The target was a DUF3876 domain-containing protein from Saprospirales.

Target sequence: MKTKWSLAFLTVLVLTLTACHDYFDYDDLAFVGAWESNKYYVEVYEDGYGYYQKRHRPGVECEVRIKKRKIVFDWPGGRKAFCIDAPPSIEINTGEVFMILDGRKFYRL

Starting nanobody, numbered sequentially along the chain: QLQLVESGGGLVQAGGSMRLSCAASRNVHFSTMGWHRQAPGKQRELVAKIYDGSTDYADSVKGRFTISRDNTKNTVYLQMNSLKVEDTAVYYCAAEPIRARVEYWGQGTQVTVSS

Predicted complex (target, then binder):
Amino acid sequence: MKTKWSLAFLTVLVLTLTACHDYFDYDDLAFVGAWESNKYYVEVYEDGYGYYQKRHRPGVECEVRIKKRKIVFDWPGGRKAFCIDAPPSIEINTGEVFMILDGRKFYRL
Amino acid sequence: QLQLVESGGGLVQAGGSMRLSCAASRNVHFSTMGWHRQAPGKQRELVAKIYDGSTDYADSVKGRFTISRDNTKNTVYLQMNSLKVEDTAVYYCAAEPIRARVEYWGQGTQVTVSS
């Protein structure tokens, strides 16, 4: 008498969402202003509102939330979240104020 | 500060052509870029502007001048054809961010059209 059994191995690929690296404490007011990069233009206001524009697209007024490692622009039709790789600081050679979001340099206007 | 540096000016005979360049110190994708000119004793006037592929020209240069930009080089050009003595001026590059109340200007480049 032969017993036949089969083992089905289900490999579950667990995709962990990549979280931004926890960098350091920063003052949310440092993000206030107008900022330009090679792909995005953003404004951050003191009242928690702002403006988001991707290059070649119309811009939108939005809500802005600054979290531990992210800055998030929210509007009725969508959202854009950036990892804060470097908070606003002064570029030594030029004296310009910049930040780095998703690996992209933004200059304050 | 964003810096703009014009080049390509000089002396040219009437009917000739010349190309001006404006190099920006960093990307200017969200700025209206423009060329202005000032002849001696006159007010500075807009010549041409460009934003996101849309262009506009002063009536006096329409059909003779072409503004263009190369975003990979952060450079804006003014191709000037069929030059007239009246085109003699210092030409300035300007950048106007789409939502800011600031303007950035170059130092200017002299264009002299001789008869």

All structures and changes in binding described here were computed predictions, not measurements.

## Trial 1: CDR1 and CDR3 together

R26I+V28I+I98L+R99I ranked far lower than the starting design, which remained the parent sequence. In CDR1, R26 had formed a salt bridge with target E96 and lain against target Y107. In CDR3, R99 had rested on target Y41 and Y51, paired with target E43 and hydrogen-bonded to target Y45. Binder V28 and I98 had only grazed the surface. The variant could not be placed reliably on the target. Stripping two acidic residues of their arginine partners was the likeliest cause, although the four substitutions were not separated.

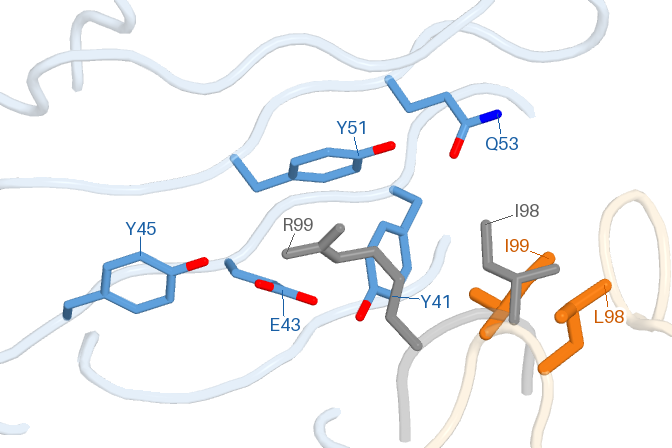
R99I and I98L overlaid on the parent pose near target Y41, E43, Y45, Y51 and Q53, with old side chains gray, new ones orange and target residues blue. These views use one predicted model apiece and draw its polar contacts as dashes; the text counts only contacts that most of the models share.

## Trial 2: Tyrosine at 99

On its own, R99Y also ranked far lower than the parent sequence. No dependable binding mode emerged, so changing this one residue was enough to unsettle the predicted complex. A tyrosine might seem at home among the three tyrosines on the target's strands, but it cannot offer target E43 a positive charge. Arginine probably suited the site because its flat guanidinium group can both lie against rings and pair with a carboxylate.

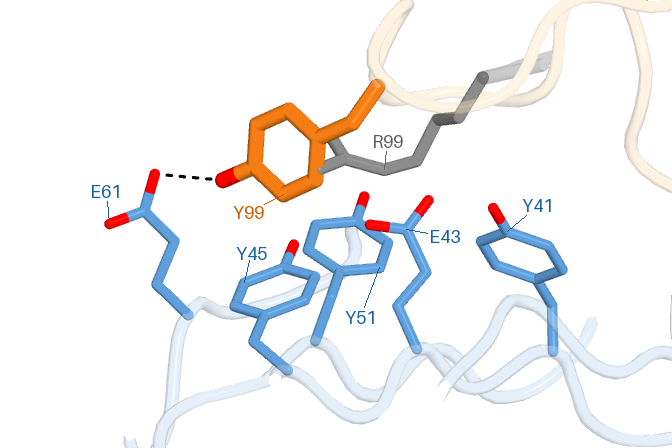
R99Y beside target Y41, E43, Y45, Y51 and E61.

## Trial 3: More hydrophobic loops

The binder substitutions V28I+H29L+S31Y+E96I ranked lower and were dropped. Of the four original residues, only H29 had been well engaged, touching target N38 and hydrogen-bonding to target R55 and, through the backbone, to target E36. Binder V28 and S31 had just brushed that glutamate, and the binder's own E96, in CDR3, had no consistent partner. Losing the histidine's contacts may have mattered, but the variant's placement was too uncertain to tell.

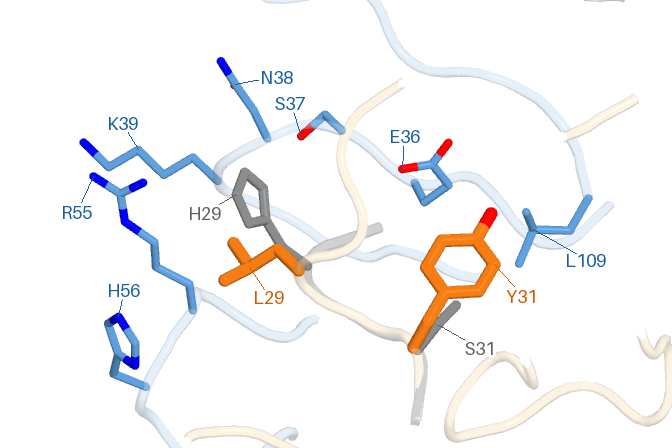
H29L and S31Y with target E36, N38, R55 and their neighbors.

## Trial 4: Positions 29 and 52

H29F+D52E ranked far higher and became the parent sequence. In CDR1, F29 lay against target R55, giving up the histidine's hydrogen bonds and its contact with target N38. In CDR2, E52 kept the hydrogen bond that aspartate had made to target H56, though it no longer packed there. The contacts alone did not explain so large a gain. A phenyl ring may have been a better partner for the arginine, or the longer acid may have reached the target's loop more comfortably, but neither substitution was tried alone.

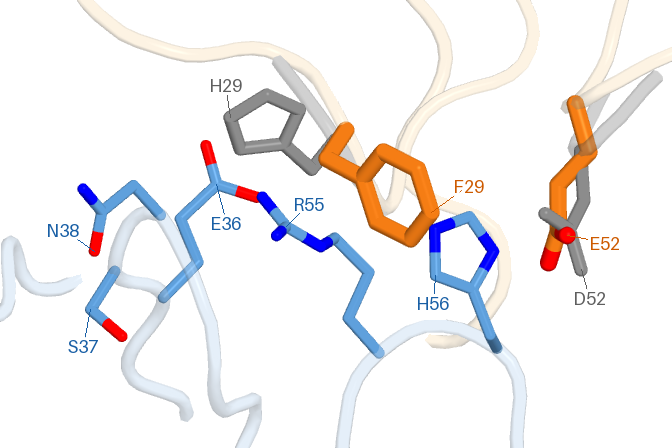
H29F and D52E near target E36, S37, N38, R55 and H56.

## Trial 5: Smaller side chains at 30 and 99

With F30S+R99V, the design ranked far lower than the new parent sequence. F30, in CDR1, had touched two stretches of the target, K39 to Y41 and Q53 to R55. Serine could cover little of that surface, and valine has neither the reach nor the charge to pair with target E43. No convincing complex was obtained. Since replacing R99 had already been very costly by itself, the result said little about position 30.

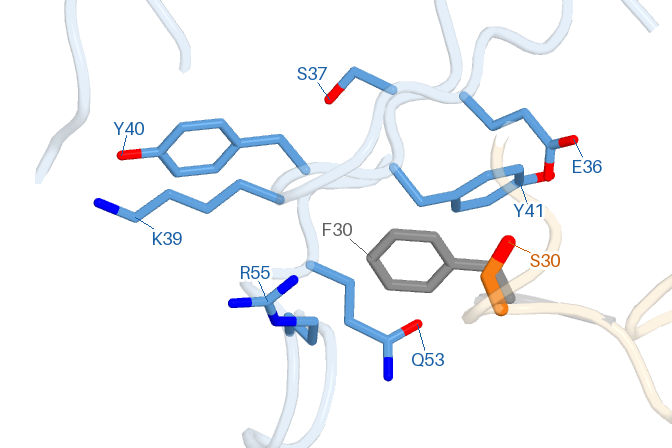
F30S superimposed on the parent pose among target E36, K39, Y40, Y41, Q53 and R55.

## Trial 6: Tryptophans in CDR3

R99W+A100W ranked far lower than the parent sequence. Binder A100 had made only glancing contact with target Y41 and L109, and with no settled pose there was no sign that a larger residue improved on it. Two adjacent indoles may have crowded the loop, but removing the charge that paired with target E43 was the simpler explanation.

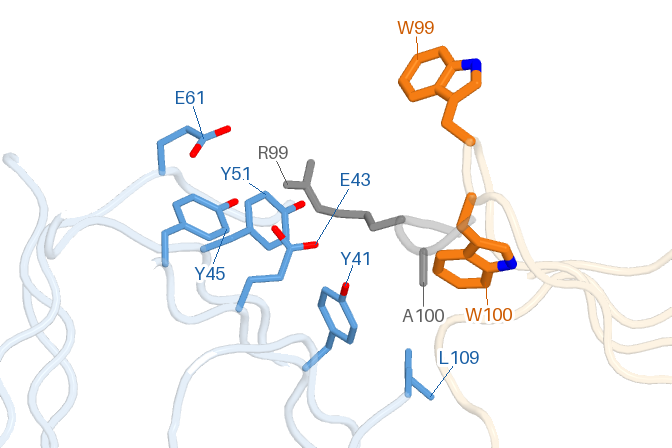
R99W and A100W laid over the parent pose, with target Y41, E43, Y45, Y51 and L109.

## Trial 7: Glycine at 101

R101G left the ranking essentially unchanged and was not carried forward. Neither arginine nor glycine at this CDR3 position made a lasting contact with the target. Nearby, binder I98 came to rest on target Y41, without evident benefit. Unlike the arginine two residues earlier, this one appeared dispensable, presumably because it had no partner to lose.

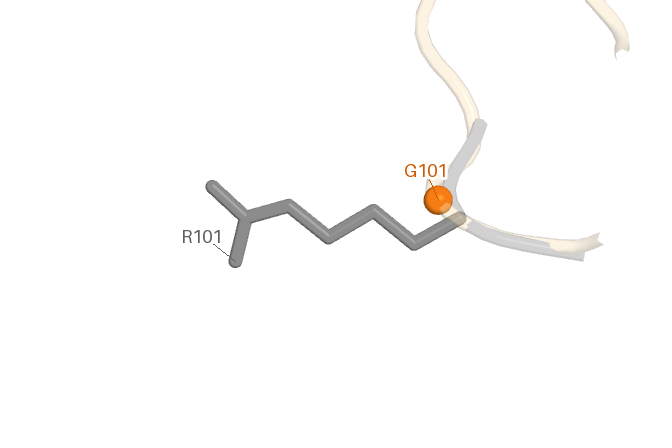
R101G, with no target residue near enough to be drawn.

## Trial 8: Exchanging rings and charges

The combination R26Y+F30W+R99K+Y104I ranked far lower. In the parent sequence, R26 had formed salt bridges with target E36 and E96, which tyrosine could not reproduce. Tryptophan added bulk at the closely surrounded position 30, while lysine kept the charge at 99 but lost arginine's flat, multiply hydrogen-bonding tip. Y104, in CDR3, had merely skimmed target L109. The variant had no trustworthy pose, and any of the first three substitutions could plausibly have been responsible.

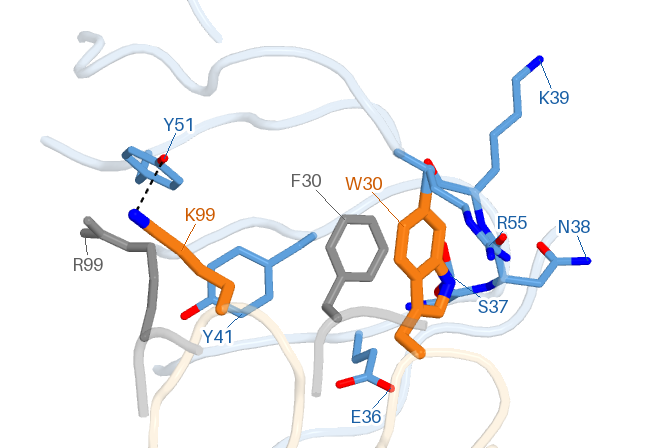
F30W and R99K with target E36, K39, Y41, Y51 and R55.

## Trial 9: Histidine at 97

P97H ranked higher and was adopted into the parent sequence. The CDR3 proline had touched only target L109, whereas histidine kept that contact and also reached target Y41. The gain belonged to this one substitution and probably came from setting an imidazole against the tyrosine ring. Releasing proline's constraint on the backbone may also have helped.

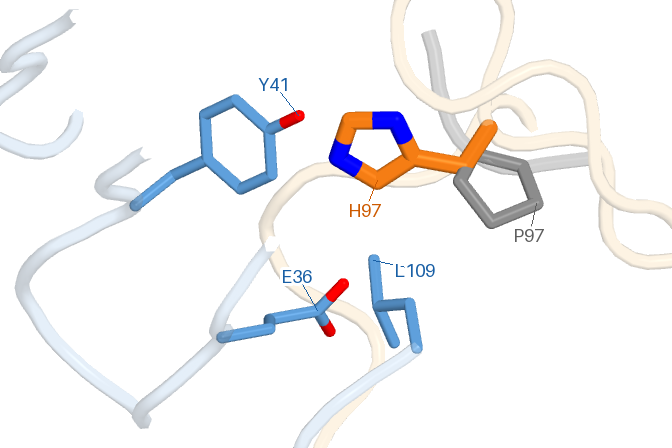
P97H next to target E36, Y41 and L109.

## Trial 10: All three CDRs

Against that parent sequence, F30Y+S31G+Y51N+R99P ranked far lower. Binder S31 and Y51, the latter in CDR2, had been marginal, lightly touching target E36 and Q53 respectively, whereas F30 and R99 had been extensively engaged. The variant found no well-defined position on the target. Proline at 99 removed the side chain that bonded to target E43 and Y45, which may have sufficed, so the effect of the added hydroxyl at 30 could not be read.

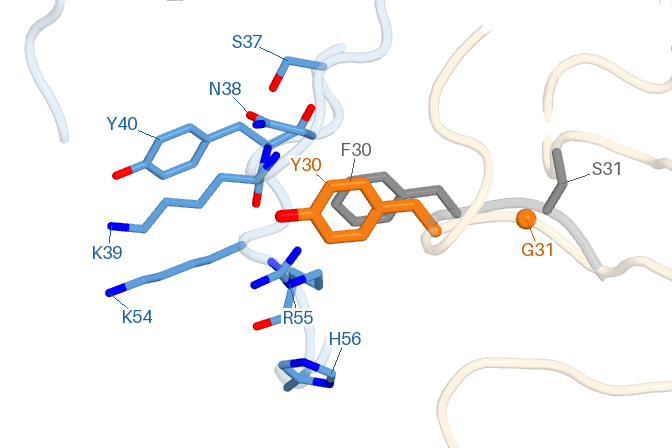
F30Y and S31G overlaid on the parent pose, beside target S37 to Y40 and K54 to H56.

## Trial 11: The edges of the interface

N27D+S31Y+Y51F+Y104T ranked higher, and all four substitutions passed into the parent sequence. In CDR1, D27 kept asparagine's contact with target N38 and added a salt bridge to target R55. Y31 lay against target E36 and hydrogen-bonded to it, where serine had hardly reached. Binder F51 and T104 lost the faint contacts of the tyrosines they replaced.

The rest of the interface adjusted too. Framework Q1 gained a backbone hydrogen bond to target E96, H97 gained a hydrogen bond to target E36, and A100 settled on target Y41, while E52 eased away from target H56. The two CDR1 substitutions looked the likeliest contributors, since each gave a charged target residue a complementary partner, but neither was isolated.

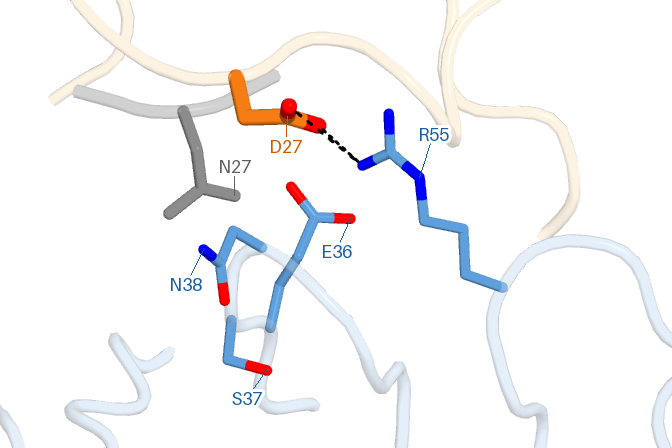
N27D with target E36, S37, N38 and R55.

## Trial 12: Proline at 99

Introduced alone, R99P ranked far lower than the parent sequence. This time the complex was defined well enough to show what went missing. Proline still touched target Y41, but the salt bridge to target E43, the hydrogen bond to target Y45 and the packing against target Y51 were gone. Binder Y31 also lost its hold on target E36, suggesting that the disturbance in CDR3 spread to the seating of CDR1.

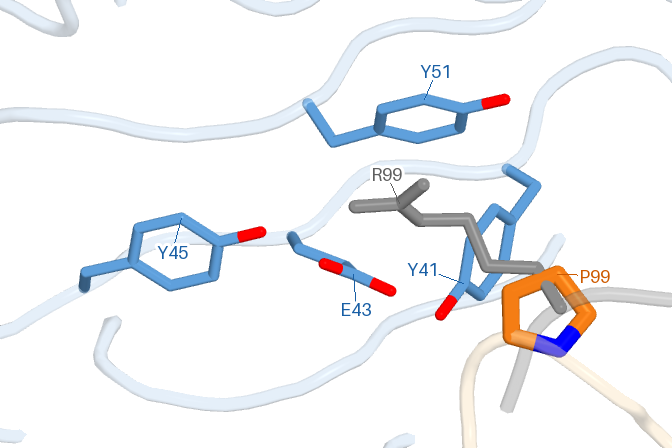
R99P alongside target Y41, E43, Y45 and Y51.

## Trial 13: Asparagine at 26

A lower ranking followed R26N, so the parent sequence kept its arginine. The shorter, neutral asparagine lost the salt bridge to target E96 and scarcely reached target Y107. Both length and charge therefore seemed useful here, although the penalty was smaller than for either single substitution at 99.

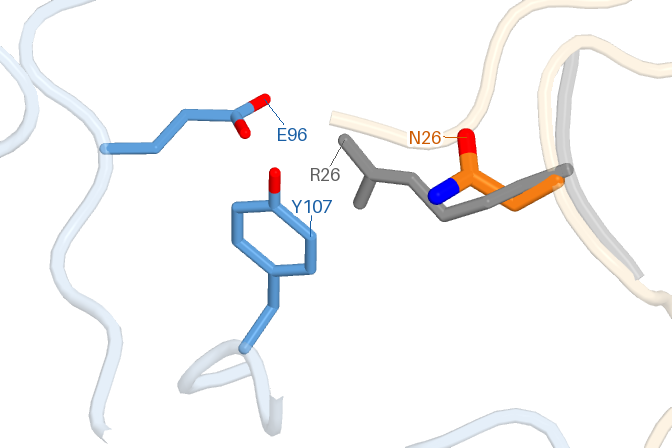
R26N near target E96 and Y107.

## Trial 14: Glutamate at 30

F30E ranked about level with the parent sequence and was not kept. The ring's packing against target K39, Y40, Y41 and Q53 disappeared. Instead, glutamate formed a salt bridge with target R55 and a hydrogen bond to the backbone of target H56, while sitting near the like charge of target E36.

Other CDR1 contacts shifted as well. R26 left target E96 and Y107 to pair with target E36, close to the positive charge of target R55. D27 traded its contact with target N38 for a backbone hydrogen bond to target R55. The new polar network apparently offset the losses, so even a residue as broadly engaged as F30 proved replaceable.

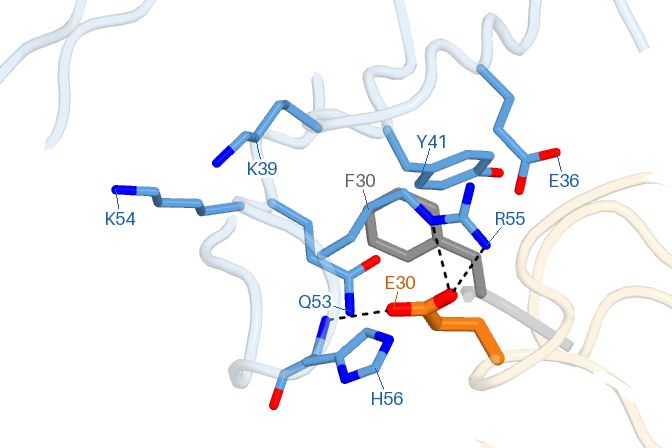
F30E among target E36, K39, Y41, Q53, R55 and H56.

## Trial 15: The CDR1 aromatics and position 52

F29W+F30Y+Y31F+E52R ranked far lower than the parent sequence. Although both R26 and R99 were intact, no reliable pose was found. F29 had rested on target R55 and H56, and enlarging it together with F30 may have overfilled that region. Y31F removed the hydroxyl that presumably bonded to target E36, and E52R put a positive charge near the target loop carrying R55. The individual costs were unresolved, but keeping these CDR1 residues aromatic was not enough.

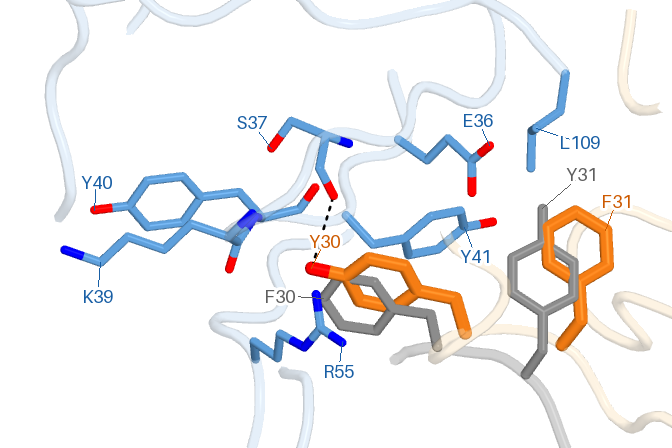
F30Y and Y31F with target E36, K39, Y40, Y41, R55 and L109.

## Trial 16: Positions 26 and 97

The pair R26W+H97Q ranked far lower, leaving the parent sequence in place. Tryptophan could not replace the salt bridge from R26 to target E96. Glutamine might in principle have preserved the hydrogen bond from H97 to target E36, but it has no ring to set against target Y41. Both losses would fit the earlier single substitutions at these positions, though the variant's pose was too uncertain to confirm either.

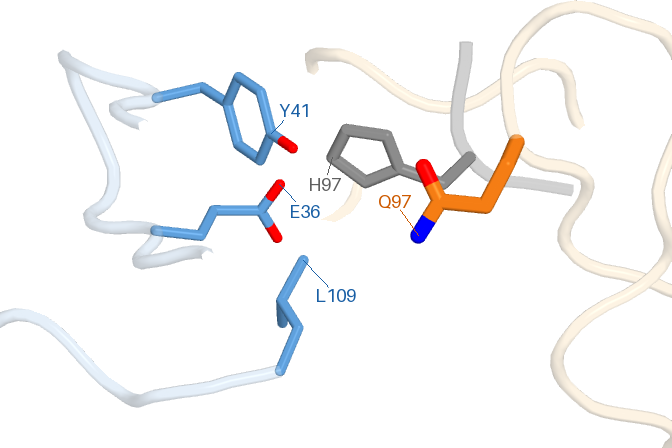
H97Q superimposed on the parent pose near target E36, Y41 and L109.

## The best design and what the predictions favored

The best design came from trial 11 and carried N27D+H29F+S31Y+Y51F+D52E+P97H+Y104T. It ranked far higher than the start and had a confidently predicted interface.

Final sequence: QLQLVESGGGLVQAGGSMRLSCAASRDVFFYTMGWHRQAPGKQRELVAKIFEGSTDYADSVKGRFTISRDNTKNTVYLQMNSLKVEDTAVYYCAAEHIRARVETWGQGTQVTVSS

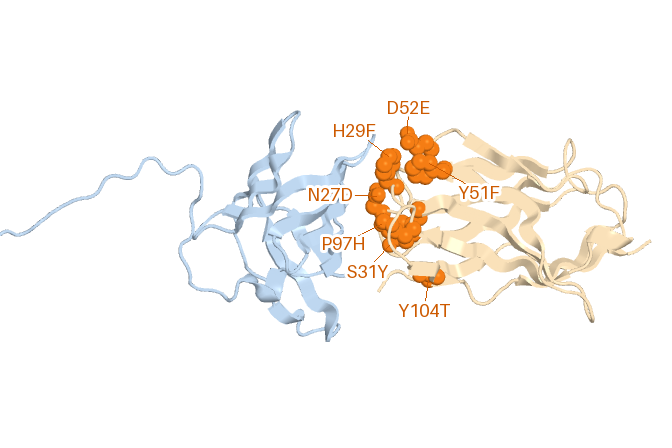
The whole final complex, with the target pale blue, the binder pale orange and the side chains that differ from the start as orange spheres.

Above all, the predictions favored arginine at binder position 99, paired with target E43 among target Y41, Y45 and Y51. Single substitutions also supported arginine at 26, reaching target E96 and Y107, and histidine at 97, against target Y41 and E36. Around target R55 and E36, the favored CDR1 had an acid at 27, phenylalanine at 29 and tyrosine at 31, though these, like glutamate at 52, were supported only in combination. Position 30 accepted either a broadly packed phenylalanine or a glutamate paired with target R55, and position 101 needed no side chain.

The main thing to avoid was replacing R99, since every variant that did so ranked far lower, including a combination that kept the charge with lysine. The predictions also disfavored neutral residues at 26, and a set of substitutions that enlarged the rings at 29 and 30, removed the hydroxyl at 31 and reversed the charge at 52.